A nanobody at a tyrosine loop of a NifU-type protein

A tyrosine, with its broad ring and hydrogen-bonding hydroxyl, marks this site on the target, a NifU N-terminal domain-containing protein of the NIF system for iron–sulfur cluster assembly. It follows a leucine and a phenylalanine in a loop, beside a helix bearing both greasy and charged side chains. The binder is a nanobody, numbered sequentially rather than by an antibody scheme. Nothing here is measured: structures and binding effects alike are computed predictions.

Target sequence: MDSEPDRKGPVLFYTKAVIDHFMNPRNTGELAEQDTDGFGMAGDPECGDQLKLWIKVHGGRIEKISFKSFGCPGAIATSSMLTALATGKTTEEARSITDDDVIEALGGIPENKKHCSLLGVRALQSAINDREARIREG

Starting nanobody: QVQLVESGGGLVQPGGRLRLSCAASGFTDDIDLMQWYRQSPGTERELVAAIFPQKGVTDYGDSVKGRFTISRDNAKTTVYLEMNSLKPEDTATYYCSAVVRLEEYWGRGTQVTVSS

Predicted structure:
Amino acid sequence: MDSEPDRKGPVLFYTKAVIDHFMNPRNTGELAEQDTDGFGMAGDPECGDQLKLWIKVHGGRIEKISFKSFGCPGAIATSSMLTALATGKTTEEARSITDDDVIEALGGIPENKKHCSLLGVRALQSAINDREARIREG
Amino acid sequence: QVQLVESGGGLVQPGGRLRLSCAASGFTDDIDLMQWYRQSPGTERELVAAIFPQKGVTDYGDSVKGRFTISRDNAKTTVYLEMNSLKPEDTATYYCSAVVRLEEYWGRGTQVTVSS
């Protein structure tokens, strides 16, 4: 049979940016304790996803940010994009990054995956809060 | 040159089983993502299942979770969709798609009809 595939109107469930950030995630791994100025976690009880996130801050700016995720492609891609957006930001600027900023940078995520995927902003805010607590205690 | 060839569709009774195959050929790079979509007349295309062949990570549409299983061959160029406990609402044209270096390709589809 000499039939051509349908080339029109492809509708990807995952955007190209989501696929890229899932297949080539930025800023993965743990930071060593001596390099960690703040640590944060977020989870979603409905899907059991968990995100761990570490920051190192120099001169009020996020010098290093890293994550580990036990999650779906959306969770990994959104965490990867979040860390890219947050690198070099002041902690104040990083705290203002929203779920919508991450979604927009990825070109969208599937509606039924949003709840499970969007842990990064909460984890980052948790890490920044942890850093502030460490400064107060120390 | 590049081809996605679906096979395995047909007519089956409710509660039955089918196995779809999608063979990819002619690609010079590893395939990042392979997917099954389906479409019934008057509806939008719906994700059925997805696999990232190099990582072995899978995902499923809510309506088929627990009944359908996506898998890959050892060469990671053919994917299968095992469809169990088939229902009349699974009746659709099933399309295979592949993403390679962020370029998307589609097959022509194969018909699955679940009817008494």
């Amino acid at each position: 049979m000499d039939s051509e595939p349908d080339r029109k109107g492809p509708v990807l469930f995952y955007t190209k940016a989501v696929i890229d950030h899932f297949m080539n995630p930025r800023n993965t791994g743990e930071l060593a304790e001596q390099d960690t100025d703040g640590f944060g976690m977020a989870g979603d009880p409905e899907c059991g996803d968990q995100l761990k996130l570490w920051i190192k801050v120099h001169g009020g700016r996020i010098e290093k940010i890293s994550f580990k995720s036990f999650g779906c492609p959306g969770a990994i891609a959104t965490s990867s994009m979040l860390t890219a957006l947050a690198t070099g930001k002041t902690t104040e600027e990083a705290r203002s990054i929203t779920d919508d900023d991450v979604i927009e940078a990825l070109g969208g995520i599937p509606e039924n995956k949003k709840h499970c995927s969007l842990l990064g902003v909460r984890a980052l805010q948790s890490a920044i809060n942890d850093r502030e607590a460490r400064i107060r205690e120390g | 040159q590049v081809q996605l060839v679906e096979s395995g569709g047909g007519l089956v009774q409710p509660g039955g089983r089918l196995r779809l195959s999608c063979a990819a050929s002619g690609f010079t790079d590893d395939i990042d993502l392979m997917q099954w979509y389906r479409q019934s007349p008057g509806t939008e295309r719906e994700l059925v299942a997805a696999i990232f062949p190099q990582k072995g990570v899978t995902d499923y549409g809510d309506s088929v979770k627990g009944r359908f299983t996506i898998s890959r061959d050892n060469a990671k160029t053919t994917v299968y969709l095992e469809m169990n406990s088939l229902k009349p609402e699974d009746t659709a044209t099933y399309y295979c798609s592949a993403v390679v270096r962020l370029e998307e390709y589609w097959g022509r589809g194969t018909q699955v009809t679940v009817s008494s």

Each step makes one or more swaps in the reference, the best design so far, and is compared with it. The starting nanobody is the first reference.

The first step is p.Phe52Leu, in the binder's CDR2, where the phenylalanine ring lies against the target's Tyr14, Phe22, Met23 and Pro73. The swap is predicted to weaken binding greatly, and the variant cannot be placed reliably on the target. Leucine is hydrophobic too, but probably lacks the broad, flat face needed to span this patch.

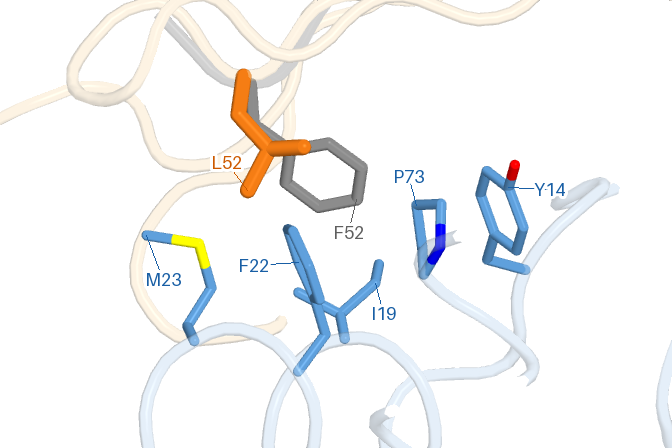
The swap p.Phe52Leu, laid onto the earlier pose near target Tyr14, Phe22, Met23 and Pro73, with the old side chain gray, the new one orange and target residues blue. Dashes in these pictures mark polar contacts in a single prediction; the description keeps to bonds found in a majority of the models.

Also in CDR2, p.Asp59Tyr replaces an aspartate that hydrogen-bonds to target Tyr14 and forms a salt bridge with target Lys113. Predicted binding is far weaker, with no dependable arrangement of the complex. A bulky, neutral ring cannot pair with the lysine's charge as a carboxylate does, which may explain the loss.

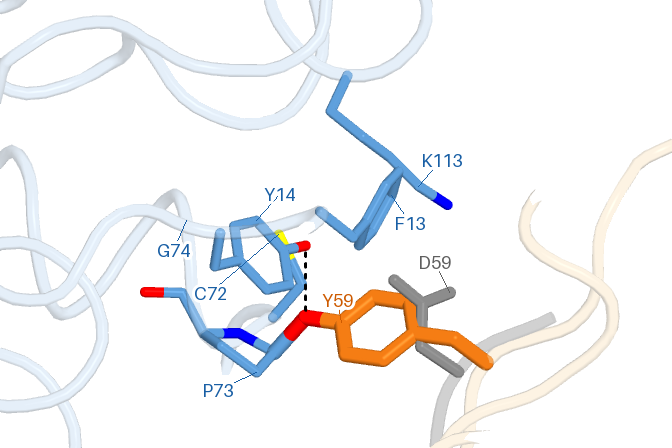
The swap p.Asp59Tyr with target Tyr14, Pro73 and Lys113.

In CDR3, p.Val100Ala trims a valine that has no lasting contact with the target. Binding is predicted to stay about the same. The alanine makes no steady contact either, although binder Asp32 now meets target Met23. The valine's branches seem dispensable, and the reference stands.

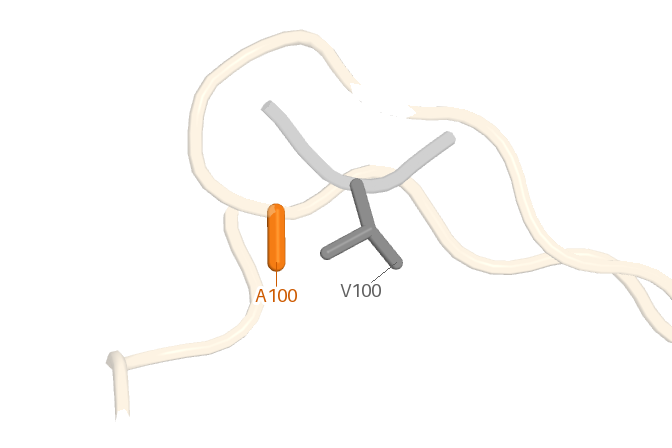
The swap p.Val100Ala, with no target residue near enough to draw.

With p.Phe52Asn, a small polar amide replaces the ring that rests on target Tyr14, Phe22, Met23 and Pro73. This is predicted to weaken binding severely, leaving the nanobody's position uncertain. Asparagine presumably covers too little of the greasy surface and is costly to bury there.

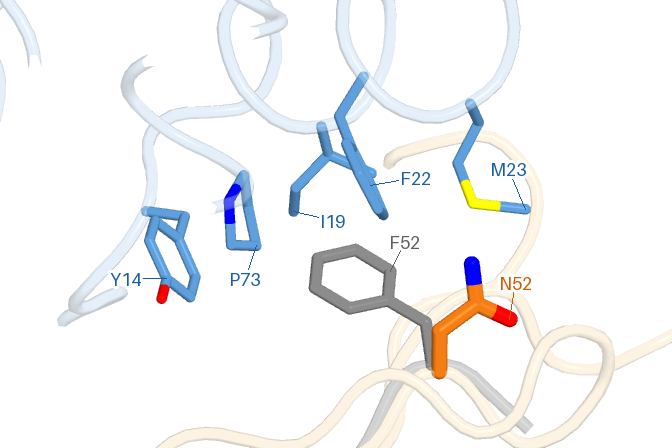
The swap p.Phe52Asn, laid onto the earlier pose beside target Tyr14, Phe22, Met23 and Pro73.

The next step, p.Ala50Leu, enlarges a CDR2 alanine that makes no steady contact with the target. It is predicted to strengthen binding, and the variant becomes the reference. The leucine reaches the target's Phe13 and Tyr14, while binder Asp59 loses its hydrogen bond to Tyr14. Filling space beside these rings with hydrocarbon apparently outweighs that loss.

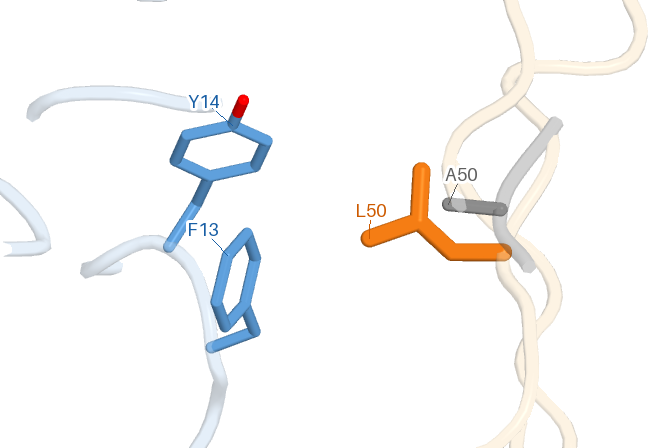
The swap p.Ala50Leu with target Phe13 and Tyr14.

Three swaps come together in p.Lys55Leu/p.Leu102Trp/p.Glu104Val. In CDR2, Lys55 lies along target Phe22 and Met23. In CDR3, Leu102 touches target Asp20 and makes a backbone hydrogen bond with target Lys16, while Glu104 rests against target Leu12 and Lys16. The set is predicted to weaken binding sharply, and no trustworthy pose emerges. Added bulk at 102 or the missing acid at 104 could be responsible, as could the lost lysine, but their effects cannot be separated.

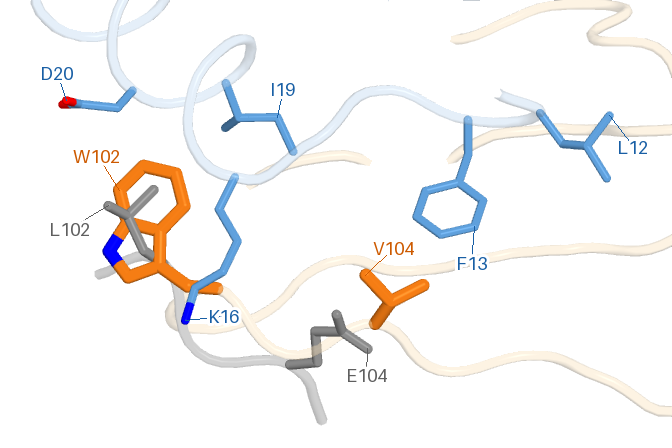
The swaps p.Leu102Trp and p.Glu104Val with target Leu12, Lys16, Ile19 and Asp20.

The swap p.Glu104Asp shortens by one carbon the CDR3 acid that touches target Leu12 and Lys16. Predicted binding is essentially unchanged, so the reference is kept. The aspartate forms a salt bridge with Lys16 but no longer touches Leu12, and the two effects may cancel.

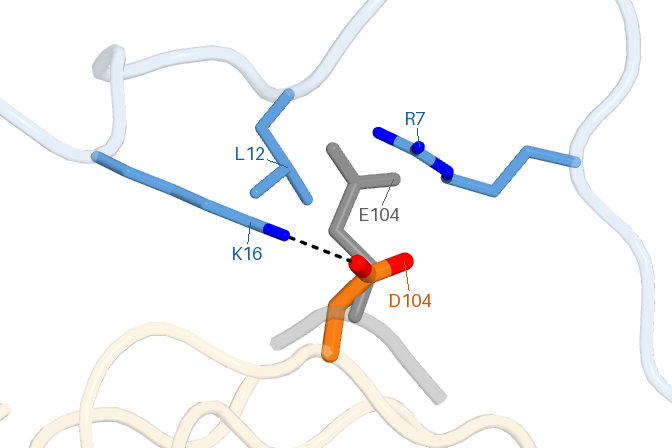
The swap p.Glu104Asp with target Arg7, Leu12 and Lys16.

At the same position, p.Glu104His puts an imidazole ring in place of the glutamate beside target Leu12 and Lys16. Here the prediction is much weaker binding. The nanobody shifts, the histidine only grazes target Tyr14, and framework Tyr37 of the binder loses its hydrogen bond to the backbone of target Val11. Since aspartate is tolerated, a negative charge near Lys16 seems to matter more than chain length.

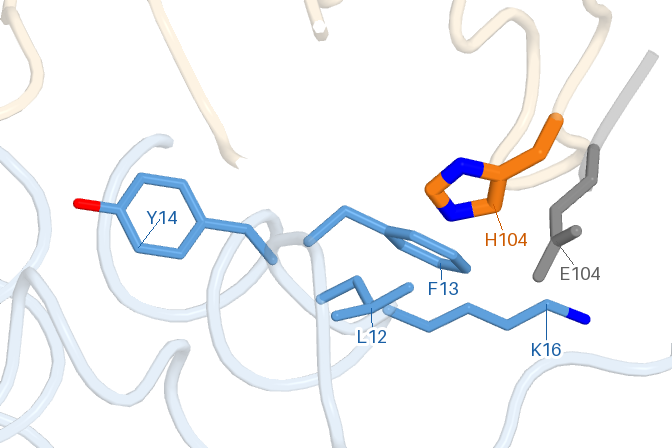
The swap p.Glu104His with target Leu12, Tyr14 and Lys16.

In CDR1, p.Asp32Pro alters an aspartate that leans on target Met23 in the present reference. The swap is predicted to weaken binding. Proline still touches Met23, so the contacts do not explain the result; its rigid backbone may suit the loop poorly.

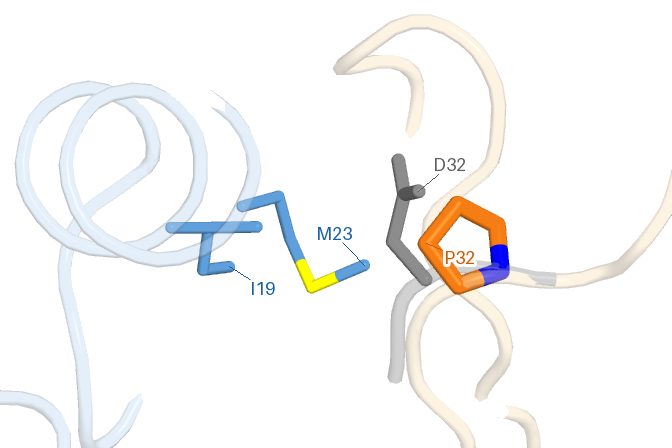
The swap p.Asp32Pro with target Ile19 and Met23.

The step p.Tyr105Trp enlarges a CDR3 ring that has no stable contact with the target. No real change in binding is predicted, and the swap is not kept. Tryptophan also stays clear of the target, so its extra surface probably goes unused.

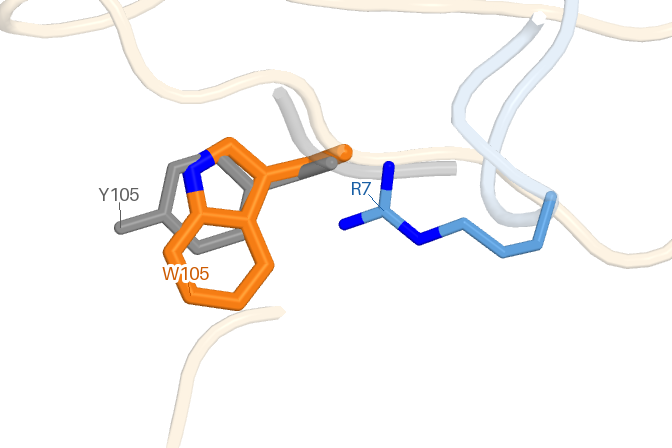
The swap p.Tyr105Trp with target Arg7.

Now p.Phe52Leu is made in the reference that carries Leu50, where binder Phe52 touches target Ile19 as well as Tyr14, Phe22, Met23 and Pro73. Once more it is predicted to weaken binding greatly, and the complex has no well-defined pose. The added hydrocarbon at 50 does not appear to make up for the missing ring.

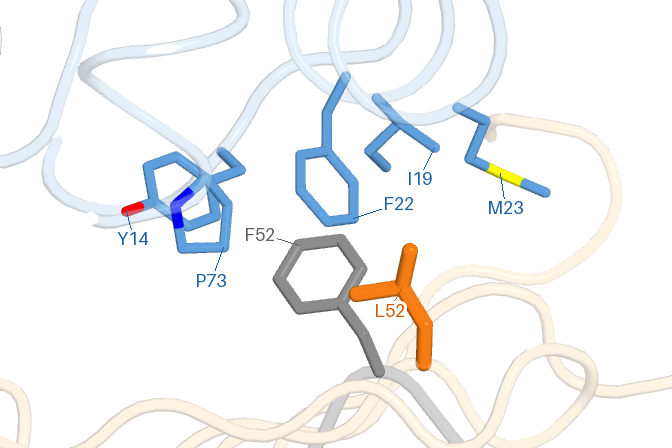
The swap p.Phe52Leu in the Leu50 design, with target Tyr14, Ile19, Phe22, Met23 and Pro73.

The swap p.Phe52Tyr adds only a hydroxyl to the ring that sits among those same target residues. Binding is predicted to be far weaker, again without a reliable placement. Aromatic character alone thus seems insufficient: the hydroxyl may find neither room nor a polar partner in the patch.

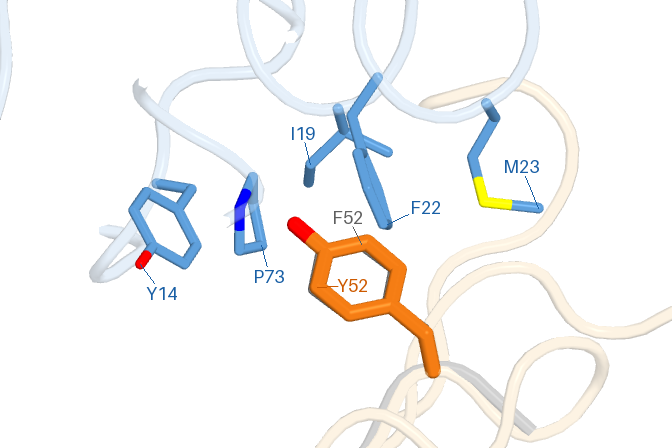
The swap p.Phe52Tyr, laid onto the earlier pose among target Tyr14, Ile19, Phe22, Met23 and Pro73.

The step p.Asp32Met/p.Gln35Ile/p.Leu102Asp spans CDR1 and CDR3. Binder Asp32 touches target Met23, Gln35 brushes target Leu12 and Phe13, and Leu102 meets target Asp20 while keeping its backbone hydrogen bond with Lys16. Together the swaps are predicted to weaken binding by a wide margin. Met32 reaches target Ile19 as well as Met23, Ile35 has no steady contact, and Asp102 retains the backbone bond but lies against Lys16 instead of Asp20. An acid so near the target's Asp20 may be unfavorable, though no swap can be singled out.

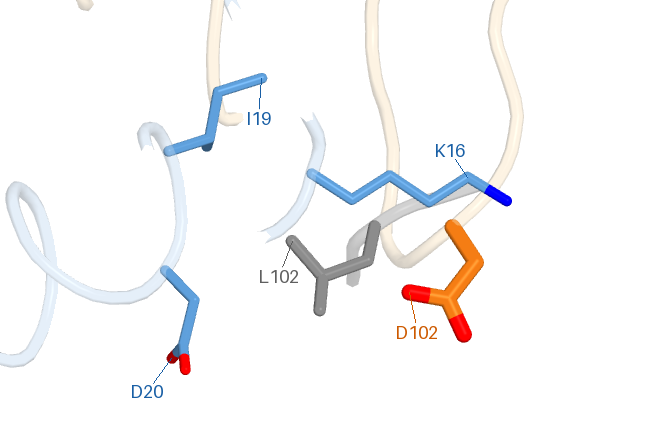
The swap p.Leu102Asp with target Lys16, Ile19 and Asp20.

In p.Asp30Arg/p.Asp59Glu/p.Glu104Asp, three binder acids change. Asp30 in CDR1 has no steady contact, Asp59 forms a salt bridge with target Lys113, and Glu104 touches target Leu12 and Lys16. The combination is predicted to strengthen binding and becomes the reference. Arg30 just skims target Met23 and Asn24. Glu59 keeps the salt bridge, restores the hydrogen bond to target Tyr14 and rests against Tyr14 and Pro73, while Asp104 adds a salt bridge to Lys16 and still touches Leu12. Elsewhere, binder Tyr37 loses its bond to the target's Val11 backbone, and binder Phe52 loses touch with Tyr14. The longer reach of Glu59 is a plausible cause, since p.Glu104Asp alone makes little difference, but the gain belongs to the set.

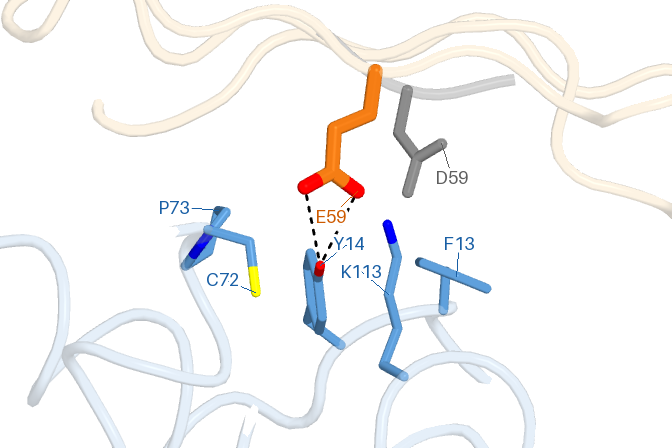
The swap p.Asp59Glu with target Tyr14, Pro73 and Lys113.

At the base of CDR3, p.Ser97Lys replaces a small serine that only lightly touches target Leu12. A large loss of binding is predicted. The lysine finds no steady partner, and the nanobody shifts. Binder Tyr37 loses the hydrogen bond it makes in this reference to the target's Phe13 backbone, while binder Arg45 and Asp104 leave target Pro10 and Leu12, respectively. New contacts, from binder Arg30 to target Asn24 by hydrogen bond and from binder Leu47 to Leu12, do not compensate. A long, charged chain probably cannot fit here without displacing the interface.

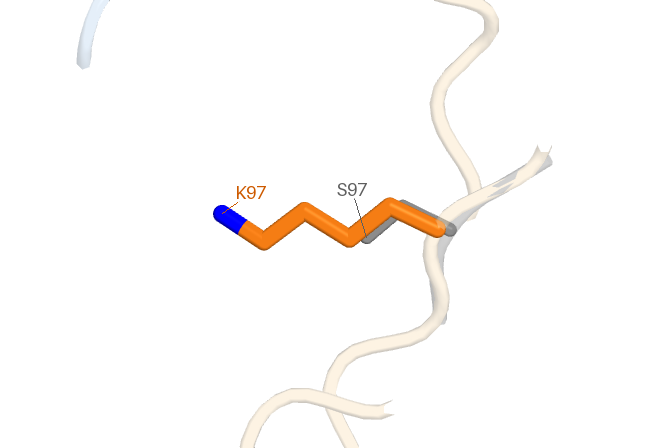
The swap p.Ser97Lys, with the old binder laid onto the new pose and no target residue near enough to draw.

The step p.Leu50Ala/p.Phe52Trp/p.Glu59Asp restores two starting residues in CDR2 and enlarges the ring between them. Leu50 touches target Tyr14; Phe52 covers target Ile19, Phe22, Met23 and Pro73; and Glu59 bonds to Tyr14 and Lys113 while touching Pro73. These swaps are predicted to weaken binding substantially. Ala50 scarcely reaches Tyr14, Trp52 covers the old patch plus Tyr14, and Asp59 keeps both polar links but loses its snug fit against Tyr14 and Pro73. The binder's Arg45, Val57 and Asp104 also lose hold of target Pro10, Phe22 and Leu12, respectively. Removing Leu50 likely contributes, and the larger ring may push its neighbors away, but tryptophan is not tested alone.

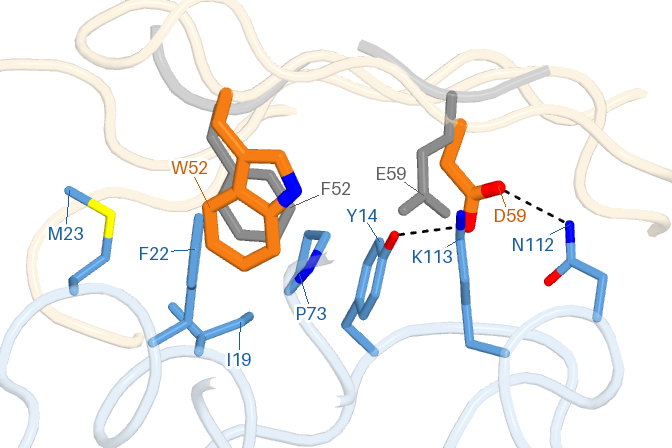
The swaps p.Phe52Trp and p.Glu59Asp with target Tyr14, Phe22, Met23, Pro73 and Lys113.

The swap p.Thr58Ile changes a CDR2 threonine that has no lasting contact with the target. It is predicted to strengthen binding, making this variant the reference. Isoleucine makes no steady contact either, but binder Phe52 regains target Tyr14. The effect may be indirect, through the way CDR2 is held, and the contacts leave the mechanism open.

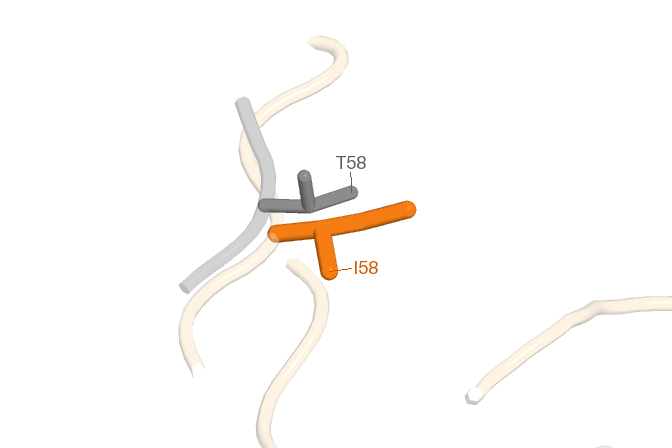
The swap p.Thr58Ile, with no target residue near enough to draw.

With p.Tyr105His, a smaller ring replaces the CDR3 tyrosine that stays clear of the target. Binding is predicted to remain much as it is, and the reference is retained. Histidine likewise makes no steady contact, which suggests that this side chain lies outside the working interface.

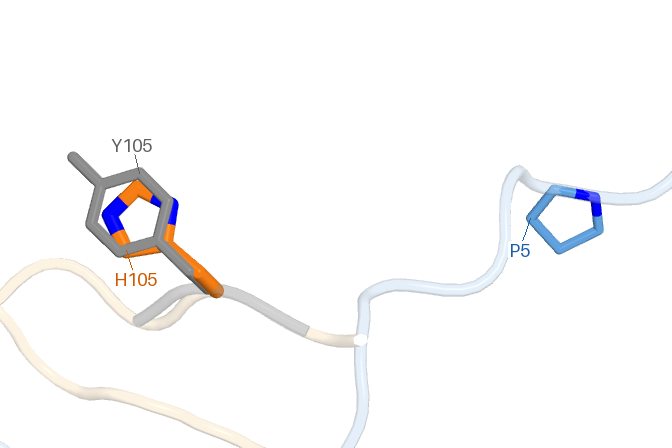
The swap p.Tyr105His with target Pro5.

The best design overall carries p.Asp30Arg/p.Ala50Leu/p.Thr58Ile/p.Asp59Glu/p.Glu104Asp. It is predicted to bind far more strongly than the starting nanobody, and its interface is modelled with confidence.

Final nanobody: QVQLVESGGGLVQPGGRLRLSCAASGFTDRIDLMQWYRQSPGTERELVALIFPQKGVIEYGDSVKGRFTISRDNAKTTVYLEMNSLKPEDTATYYCSAVVRLEDYWGRGTQVTVSS

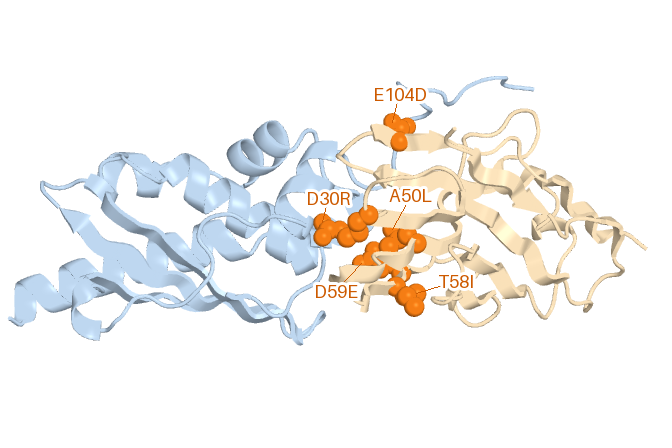
The whole final complex, with the target pale blue, the binder pale orange and the side chains that differ from the start as orange spheres.

The predictions favor a closely fitted hydrophobic center. Binder position 52 is best as phenylalanine, against target Tyr14, Phe22, Met23 and Pro73, with binder Lys55 and Val57 alongside and leucine at 50 against Tyr14. Around this center, binder Leu33 and Val99 cover target Ile19, and Leu102 makes its backbone bond with target Lys16. The binder's framework residues Tyr37, Arg45, Leu47 and Trp106 hold the target loop from Pro10 to Phe13, although they are not varied here.

At the edges, the predictions favor an acid facing each target lysine: at binder position 59 for Lys113, where glutamate also engages Tyr14, and at 104 for Lys16, where either acid serves. Isoleucine is preferred at 58, while 100 and 105 tolerate the swaps tried. The predictions argue against leucine, asparagine or tyrosine at 52, a neutral ring in place of either acid, proline at 32, and a long, charged side chain at 97.